Mutating an antibody Fv against YybR

The target was the putative HTH-type transcriptional regulator YybR: MKPNTDIICVKSLKKIMEIFGGKWSFLIMGELHDGAKRFNEMNRNLGISTKALSDALKSLEANGIITRTVYPTSPVTVEYSLTEKGRDFEQVFIEMRNWGMKWLKNDI

The starting Fv, numbered sequentially along each chain, was: VH: QVQLVQSGAEVKKPGSSVKVSCKASGGSISFFIWIISWVRQAPGQGLEWMGGIIIFFGTTNYAQKFQGRVTITADESTSTAYMELSSLRSEDTAVYYCARINLRGVIIVWGQGTTVTVSS VL: DIQMTQSPSSVSTSVGDRVTITCRASQDIDDYLAWYQQKPGKAPKLLIYDADRLDSGVPSRFSGSGSGTDFTLTISTLQPEDFATYYCQQSKKKPFTFGGGTKVDIK

Backbone model:
């Protein structure tokens, strides 16, 4: 194990916080856990604005959490799905919920 | 795609309780982000919202008509929501639906319904 | 509570006819209005949400309009499979409330 990896660890924490700090990120990841979906289906299922969903999807794609796939159908079909990195957040969802139930239950 | 599968029909006596289950066919991770409502329909009548639960927080809301008689719960490990209605009367005879709603309150998935008959 | 007044309560009509169903909210609900179709012995099915957005797989002969307090569901050319009961629902404020329903029957 080589000497000082502290800066690499801190950069990894910063990336983690960028993922968690995204608006709607966990709702979108939860929605896509059941399979690939189109924009309008996610918008319908979540009930958030089209701008909010579009911005969140762009951020999640940039972070490697989701992938956007364009199919050459008529009309063109675009689907979003979780990457392996995205699906690996299962335990994080559980711990976020446990923490929220303990500390935030009465705030809502 | 994802379905809500409810428990079977029940025949109950007045004054008893009923507990209806509602299982999501999808994975448990998706279930954490869900909001579940319960809606009933008496024979030949319209639809009536009873209450709901925000799964992620376990937070419940009840229509005032049912406050004190209805308890809505969830078990995230089994992706199942429950509705228990106590002190049953004949007018509680209805089909009980669980439903997934979005953040705007739109019902996007309906369970198949559970018939509860209250008679002596 | 927000009262939803739906009219007519029933209509007898023929295949090919235009059907118009109205729903009035007792308070301003913006566009927090959904329409559901229910056939006998079945769970309701979402047709329209956010007052005017057609759910996936719903035929284009269905349309919704309105905002605020007055809303309309229109079936432009009634088909045999459209004989059902239709409900509006507001979701602006809890308790969420439904209209009384409109039964569309074959004449």
């Amino acid at each position: 194990m080589k000497p000082n990896t502290d800066i690499i660890c801190v950069k990894s924490l910063k990336k983690i916080m960028e993922i968690f700090g995204g608006k709607w990120s966990f709702l979108i990841m939860g929605e896509l856990h059941d399979g690939a979906k189109r924009f309008n289906e996610m918008n319908r299922n979540l009930g958030i604005s089209t701008k909010a969903l579009s911005d969140a999807l762009k951020s999640l794609e940039a972070n490697g959490i989701i992938t956007r796939t364009v199919y050459p159908t008529s009309p063109v079909t675009v689907e979003y799905s979780l990457t392996e990195k995205g699906r690996d957040f299962e335990q994080v969802f559980i711990e976020m919920r446990n923490w929220g139930m303990k500390w935030l239950k009465n705030d809502i | 795609q994802v379905q809500l599968v409810q428990s079977g029909a029940e025949v109950k006596k007045p004054g008893s309780s009923v507990k209806v289950s509602c299982k999501a066919s999808g994975g448990s991770i998706s279930f954490f982000i869900w909001i579940i409502s319960w809606v009933r329909q008496a024979p030949g009548q319209g639809l009536e919202w009873m209450g709901g639960i925000i799964i992620f927080f376990g937070t419940t809301n009840y229509a005032q008509k049912f406050q004190g008689r209805v308890t809505i719960t969830a078990d995230e490990s089994t992706s199942t929501a429950y509705m228990e209605l106590s002190s049953l009367r004949s007018e509680d005879t209805a089909v009980y639906y669980c439903a997934r709603i979005n953040l705007r309150g739109v019902i996007i998935v309906w369970g198949q319904g559970t018939t509860v008959t209250v008679s002596s | 509570d927000i009262q939803m007044t739906q009219s007519p309560s029933s209509v007898s009509t023929s295949v090919g006819d235009r059907v118009t169903i109205t729903c009035r909210a007792s308070q301003d609900i913006d566009d927090y209005l959904a329409w559901y179709q229910q056939k006998p012995g079945k769970a309701p099915k979402l047709l329209i949400y956010d007052a005017d957005r057609l759910d996936s797989g719903v035929p284009s002969r269905f349309s919704g309009s309105g905002s605020g307090t007055d809303f309309t569901l229109t079936i432009s050319t009634l088909q045999p499979e459209d004989f059902a009961t239709y409900y509006c629902q507001q979701s602006k404020k809890k308790p969420f409330t439904f209209g009384g329903g409109t039964k569309v029957d074959i004449k």

All structures and binding outcomes here were computed, not measured.

The first candidate combined VH N102Y and I108Q, and its predicted interaction with the target was greatly weakened. VH Asn102 had hydrogen-bonded to the backbone of target Arg44 and lain against target Leu46 and Gly47, while VH Ile108 had rested on target Arg44 and Asn45. The variant could not be placed reliably, so its contacts were unknown. The starting design remained the template.

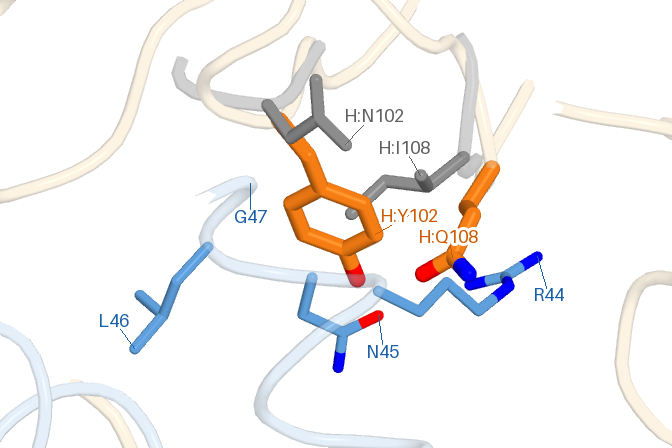
VH N102Y and I108Q overlaid on the template's pose near target Arg44 to Gly47, with old side chains gray, new ones orange and target residues blue. The close-ups each come from a single predicted structure, whose polar contacts are dashed; the text goes by what most predictions agree on, which may be fewer bonds.

With VH I29W, F32L and F57Y, the modelled grip tightened. VH Trp29 kept target His33 and Glu90 and traded Ile94 for Met29, Gly30 and Phe93. VH Leu32 retained only target Arg97, and VH Tyr57 only target Ile108. A broad indole bridging helices was a plausible source of the gain, though it was not tested alone. This became the template.

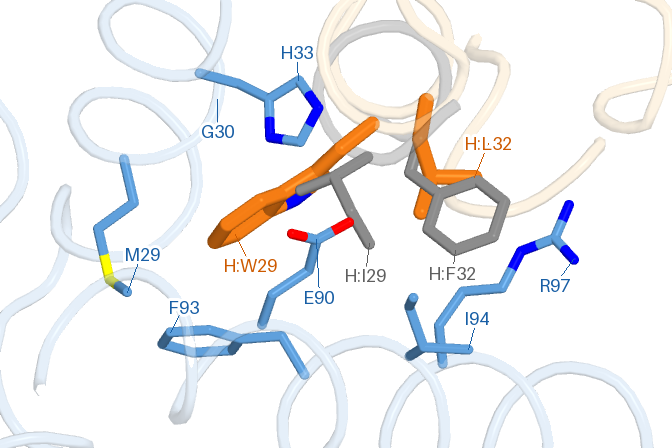
VH I29W and F32L near target Met29, Gly30, His33, Glu90, Phe93 and Arg97.

Compared with that template, the candidate carrying VH G58D, VH L103I and VL Y49K showed a large loss of predicted affinity. Previously, VH Gly58 had grazed target Met101, VH Leu103 had leaned on target Trp24, and VL Tyr49 on target Arg44. Lysine beside arginine could have been repulsive, but no dependable structure emerged to support that.

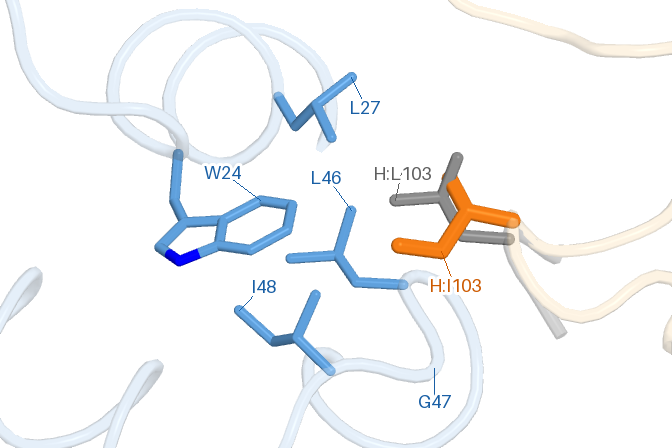
VH L103I near target Trp24, Leu27 and Leu46.

The VH R100G, L103F and I108L variant was expected to bind less tightly than the template. VH Phe103 reached target Leu27 as well as Trp24, but removing VH Arg100 cost a salt bridge to target Glu31 and a hydrogen bond to Asn45. VH Leu108 also lacked the backbone bond to target Arg44. The polar losses may have outweighed the added packing.

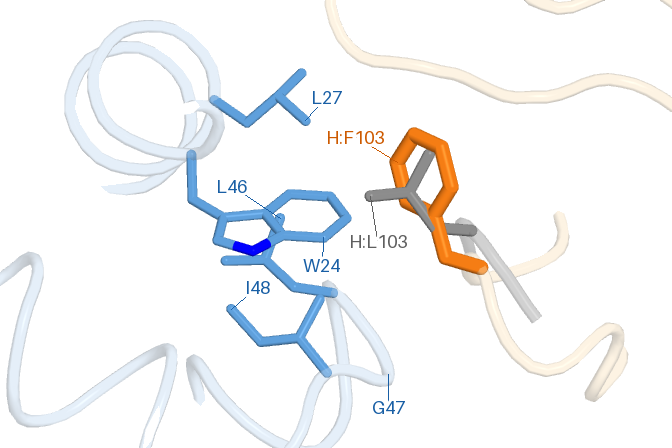
VH L103F near target Trp24, Leu27 and Leu46.

In the VH L32E, F56L and N102S candidate, the computed interaction was sharply weakened. VH Leu32 and Phe56 had both pressed against target Arg97, and VH Asn102 had bonded to the backbone of target Arg44. The new complex was too uncertain to show which change mattered.

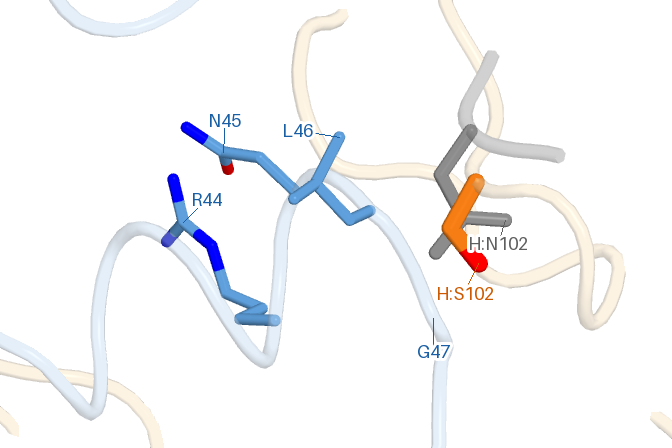
VH N102S near target Arg44 to Gly47.

With VH G26S and VL K93S, the predicted grip tightened. VH Ser26 only brushed target Asp34, as the glycine had, and VL position 93 made no lasting contact either way, so direct contacts did not explain the gain. Elsewhere, VH Leu32 picked up target Phe93, and VH Tyr57 picked up target Gly100 and Met101. Both mutations were carried forward.

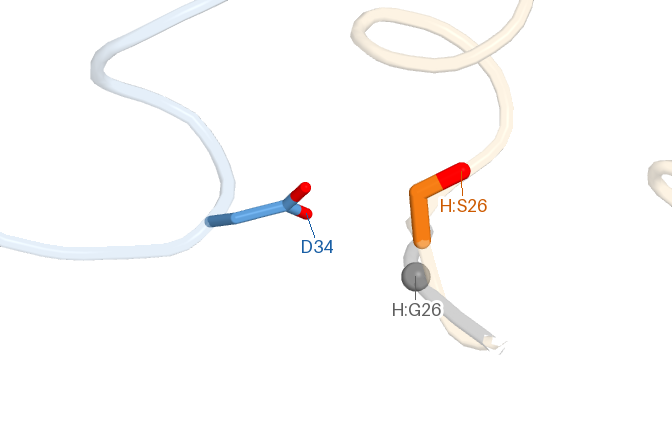
VH G26S near target Asp34.

Against the new template, the binder carrying VH S26P, I33V and N102Q lost much predicted affinity. VH Gln102 kept the asparagine's contacts, and VH Val33 exchanged target Gly30 for Phe26. VH Pro26 made no stable contact, and neighbouring VH Gly27 lost its backbone bond to target Asp34, perhaps because proline constrained the loop.

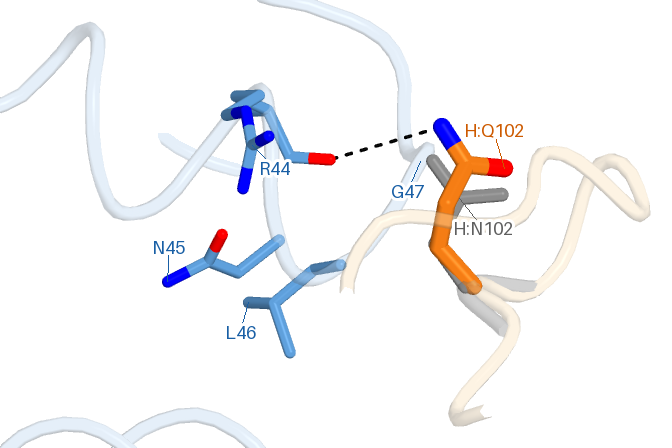
VH N102Q near target Arg44 to Gly47.

The VH I33W and VL D55H candidate was expected to bind far less tightly. VH Trp33 added target Phe26 and Phe93 to Leu27 and Gly30, while VL His55 replaced the salt bridge to target Arg44 with a hydrogen bond. Backbone bonds from VH Ile55 and Phe56 to target Arg97 also disappeared. Either the bulk or the lost charge could have been responsible.

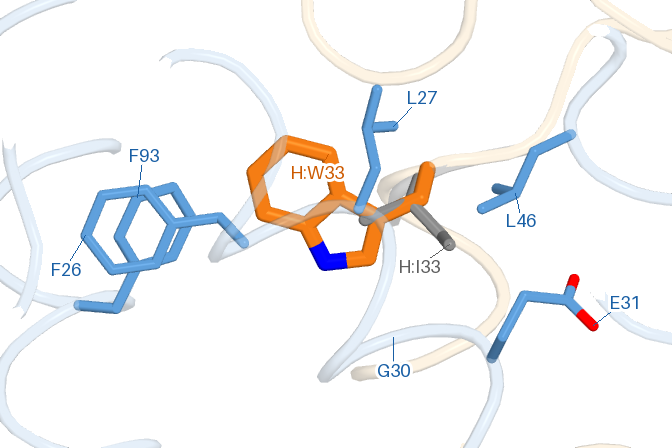
VH I33W near target Phe26, Leu27, Gly30 and Phe93.

In the VH N102H and VL R53Y variant, the modelled interaction was severely weakened. VH His102 still lay against target Leu46 and Gly47 but no longer bonded to the Arg44 backbone, and VL Tyr53 lost the arginine's hydrogen bond to target Asn43. The rings seemingly could not position their donors as the original side chains had.

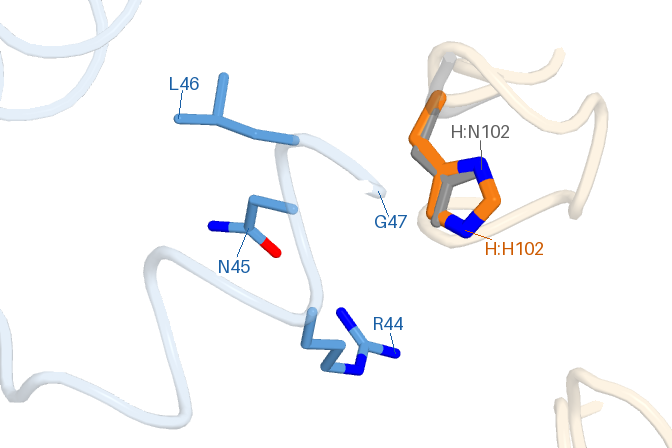
VH N102H near target Arg44 to Gly47.

With VH S26T and VL R53I, the computed grip neither tightened nor loosened appreciably. VH Thr26 gained a hydrogen bond to target Asp34, while VL Ile53 gave up the one to target Asn43. The effects may have cancelled, or both may have been minor. The template stayed unchanged.

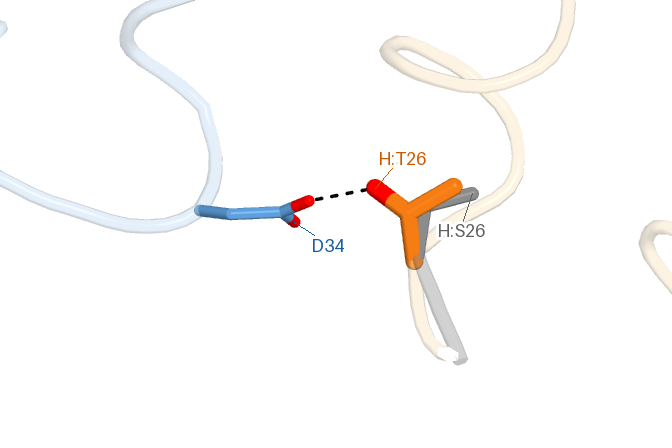
VH S26T near target Asp34.

Relative to the template, the candidate carrying VH W29L and N102S showed a loss of predicted affinity. VH Leu29 held target His33, Glu90 and Phe93 but let go of Met29, Gly30 and Phe89. VH Ser102 merely skimmed target Arg44 to Gly47, without the hydrogen bond. Both replacements were probably too short to do the old jobs.

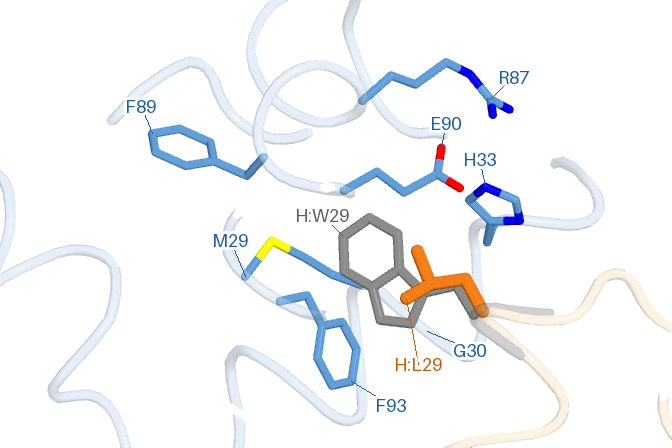
VH W29L near target Met29, Gly30, His33, Phe89, Glu90 and Phe93.

The VL D55W variant was expected to bind much less tightly. The tryptophan still touched target Arg44 but could not form a salt bridge, and VH Tyr57 slipped off target Gly100 and Met101. As a lone mutation, this suggested that a small acidic partner suited target Arg44 far better than a bulky ring.

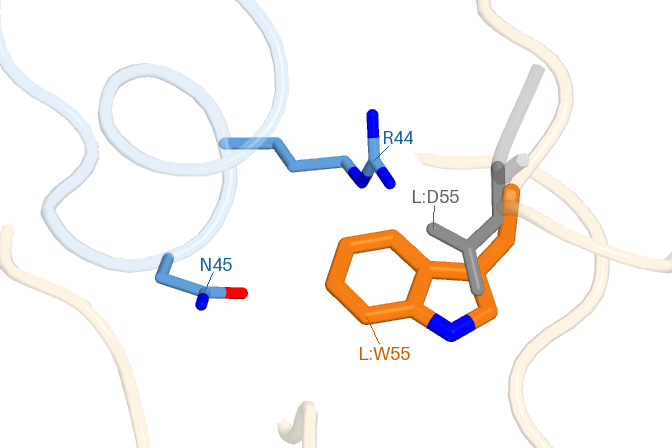
VL D55W near target Arg44 and Asn45.

In the VH I35T candidate, the predicted interaction was strengthened. Neither side chain engaged the target consistently, so the effect was presumably indirect, perhaps through how the loops sat. VH Trp29 gained a hydrogen bond to the backbone of target Phe26. VH Tyr57 gained one to the backbone of target Gly100 and reached target Lys105, although VH Ile55 lost its bond to target Arg97. This became the template.

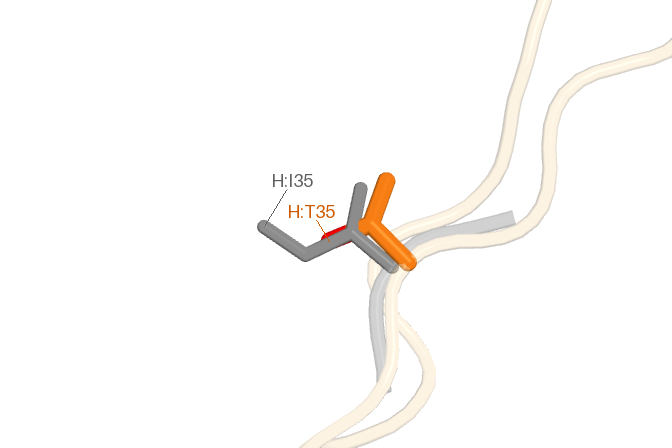
VH I35T, with no target residue close enough to draw.

With VH Y57H, the modelled grip loosened. The histidine touched target Lys105 and Ile108 but gave up the tyrosine's hydrogen bonds and its packing against target Gly100 and Met101. The longer phenol side chain apparently fitted this stretch of helix better.

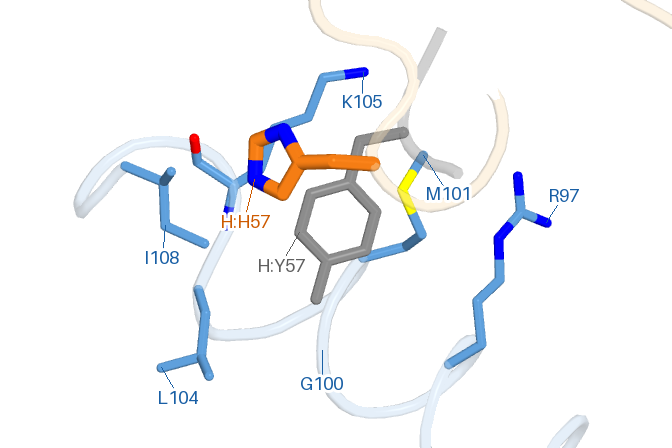
VH Y57H near target Gly100, Met101, Lys105 and Ile108.

Compared with the template, the binder carrying VH S26G, W29I and L103S showed a steep drop in predicted affinity. VH position 26 still just grazed target Asp34, but VH Ile29 reached only target His33, Glu90 and Ile94. VH Ser103 added hydrogen bonds to the backbone of target Leu46 and Gly47 while abandoning Trp24. The new polar contacts seemed a poor trade for the hydrophobic packing.

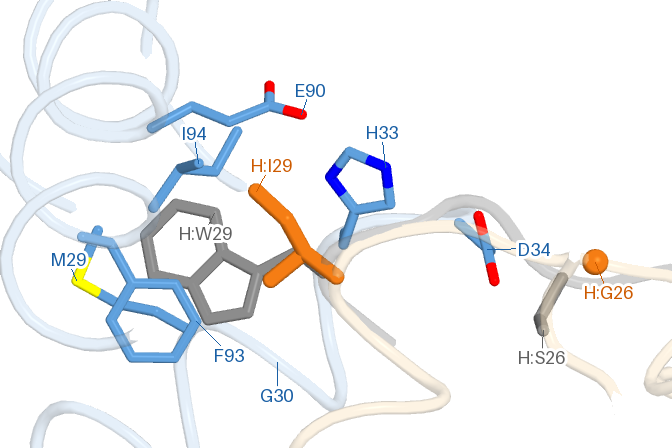
VH W29I and S26G near target Met29, Gly30, His33, Asp34, Glu90 and Phe93.

The VH W29S and L103F candidate was expected to bind far less tightly. VH Ser29 kept only target His33, and VH Tyr57 came away from target Gly100 and Met101. VH Phe103 again added target Leu27, which apparently could not make up for the missing indole.

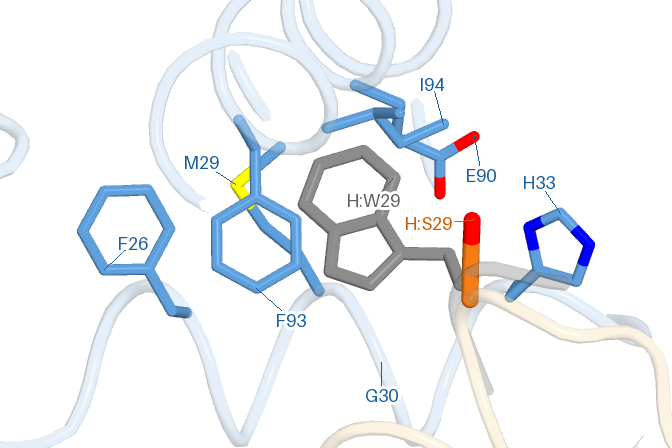
VH W29S near target Phe26, Met29, His33, Glu90 and Phe93.

In the VH S30T, Y57V and R104E variant, the computed interaction was greatly weakened. VH Thr30 kept its hydrogen bonds to target Gly30 and Asp34 and added packing, and VH Glu104 still touched target Gly47. VH Val57 retained only packing against target Gly100, making it the likeliest cause, though the charge reversal could also have contributed.

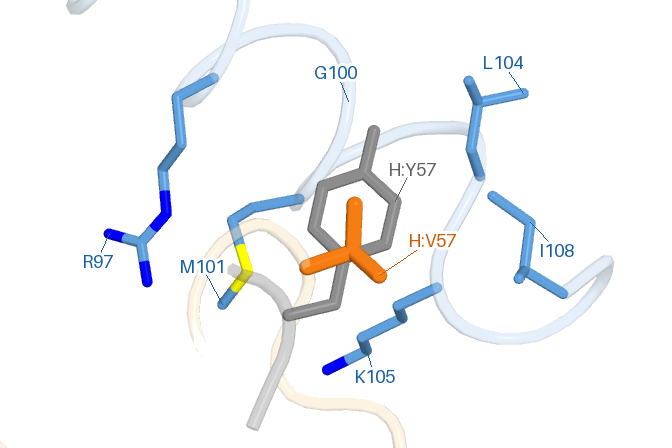
VH Y57V near target Gly100, Met101 and Lys105.

With VH L103M, the predicted grip loosened. The methionine kept target Trp24 and the backbone bond to target Leu46, and even added packing against Leu46, so the contacts did not explain the loss. Its more flexible side chain may have cost more to hold still.

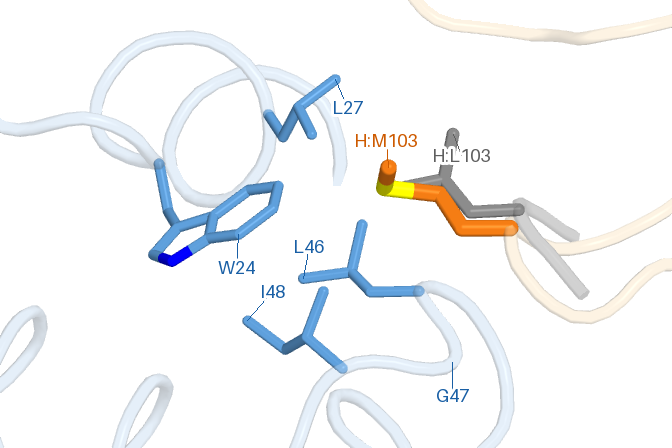
VH L103M near target Trp24, Leu27 and Leu46.

The best design was the template reached with VH I35T, which also carried VH G26S, I29W, F32L and F57Y and VL K93S. Its interface was modelled with confidence, and it was predicted to bind far better than the start: VH: QVQLVQSGAEVKKPGSSVKVSCKASSGSWSFLIWTISWVRQAPGQGLEWMGGIIIFYGTTNYAQKFQGRVTITADESTSTAYMELSSLRSEDTAVYYCARINLRGVIIVWGQGTTVTVSS VL: DIQMTQSPSSVSTSVGDRVTITCRASQDIDDYLAWYQQKPGKAPKLLIYDADRLDSGVPSRFSGSGSGTDFTLTISTLQPEDFATYYCQQSKSKPFTFGGGTKVDIK

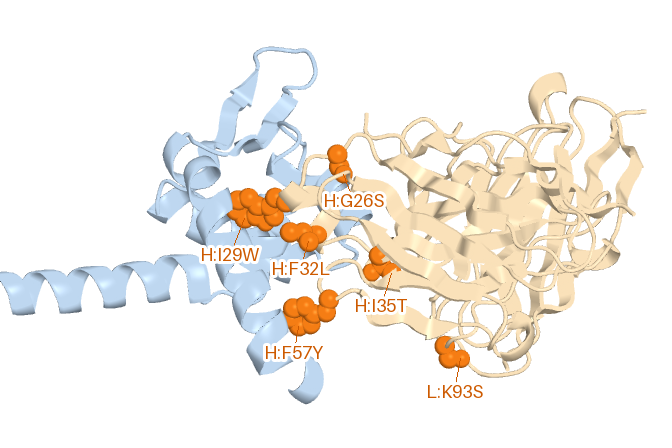
The final complex, with the target pale blue, the binder pale orange and side chains that differed from the start as orange spheres.

Overall, the predictions favored aromatics that could both pack and hydrogen-bond against the target's helices: tryptophan at VH 29, spanning target Phe26, His33 and Phe93, and tyrosine at VH 57, along target Gly100 to Lys105. Around target Arg44 to Gly47, they favored aspartate at VL 55 for its salt bridge and leucine at VH 103 beside target Trp24. They also supported keeping VH Asn102 and Ile108 against that stretch and VH Arg100 opposite target Glu31, although these were only changed alongside other mutations. Away from the main contacts, threonine at VH 35 helped, as did serines at VH 26 and VL 93 as a pair.

The predictions argued against shrinking VH 29 or 57, removing the charged partners of target Arg44 and Glu31, and replacing VH Asn102. Extra contacts alone were a poor guide, since candidates with tryptophan at VH 33, or phenylalanine or methionine at VH 103, touched more of the target there and were still predicted to bind less well.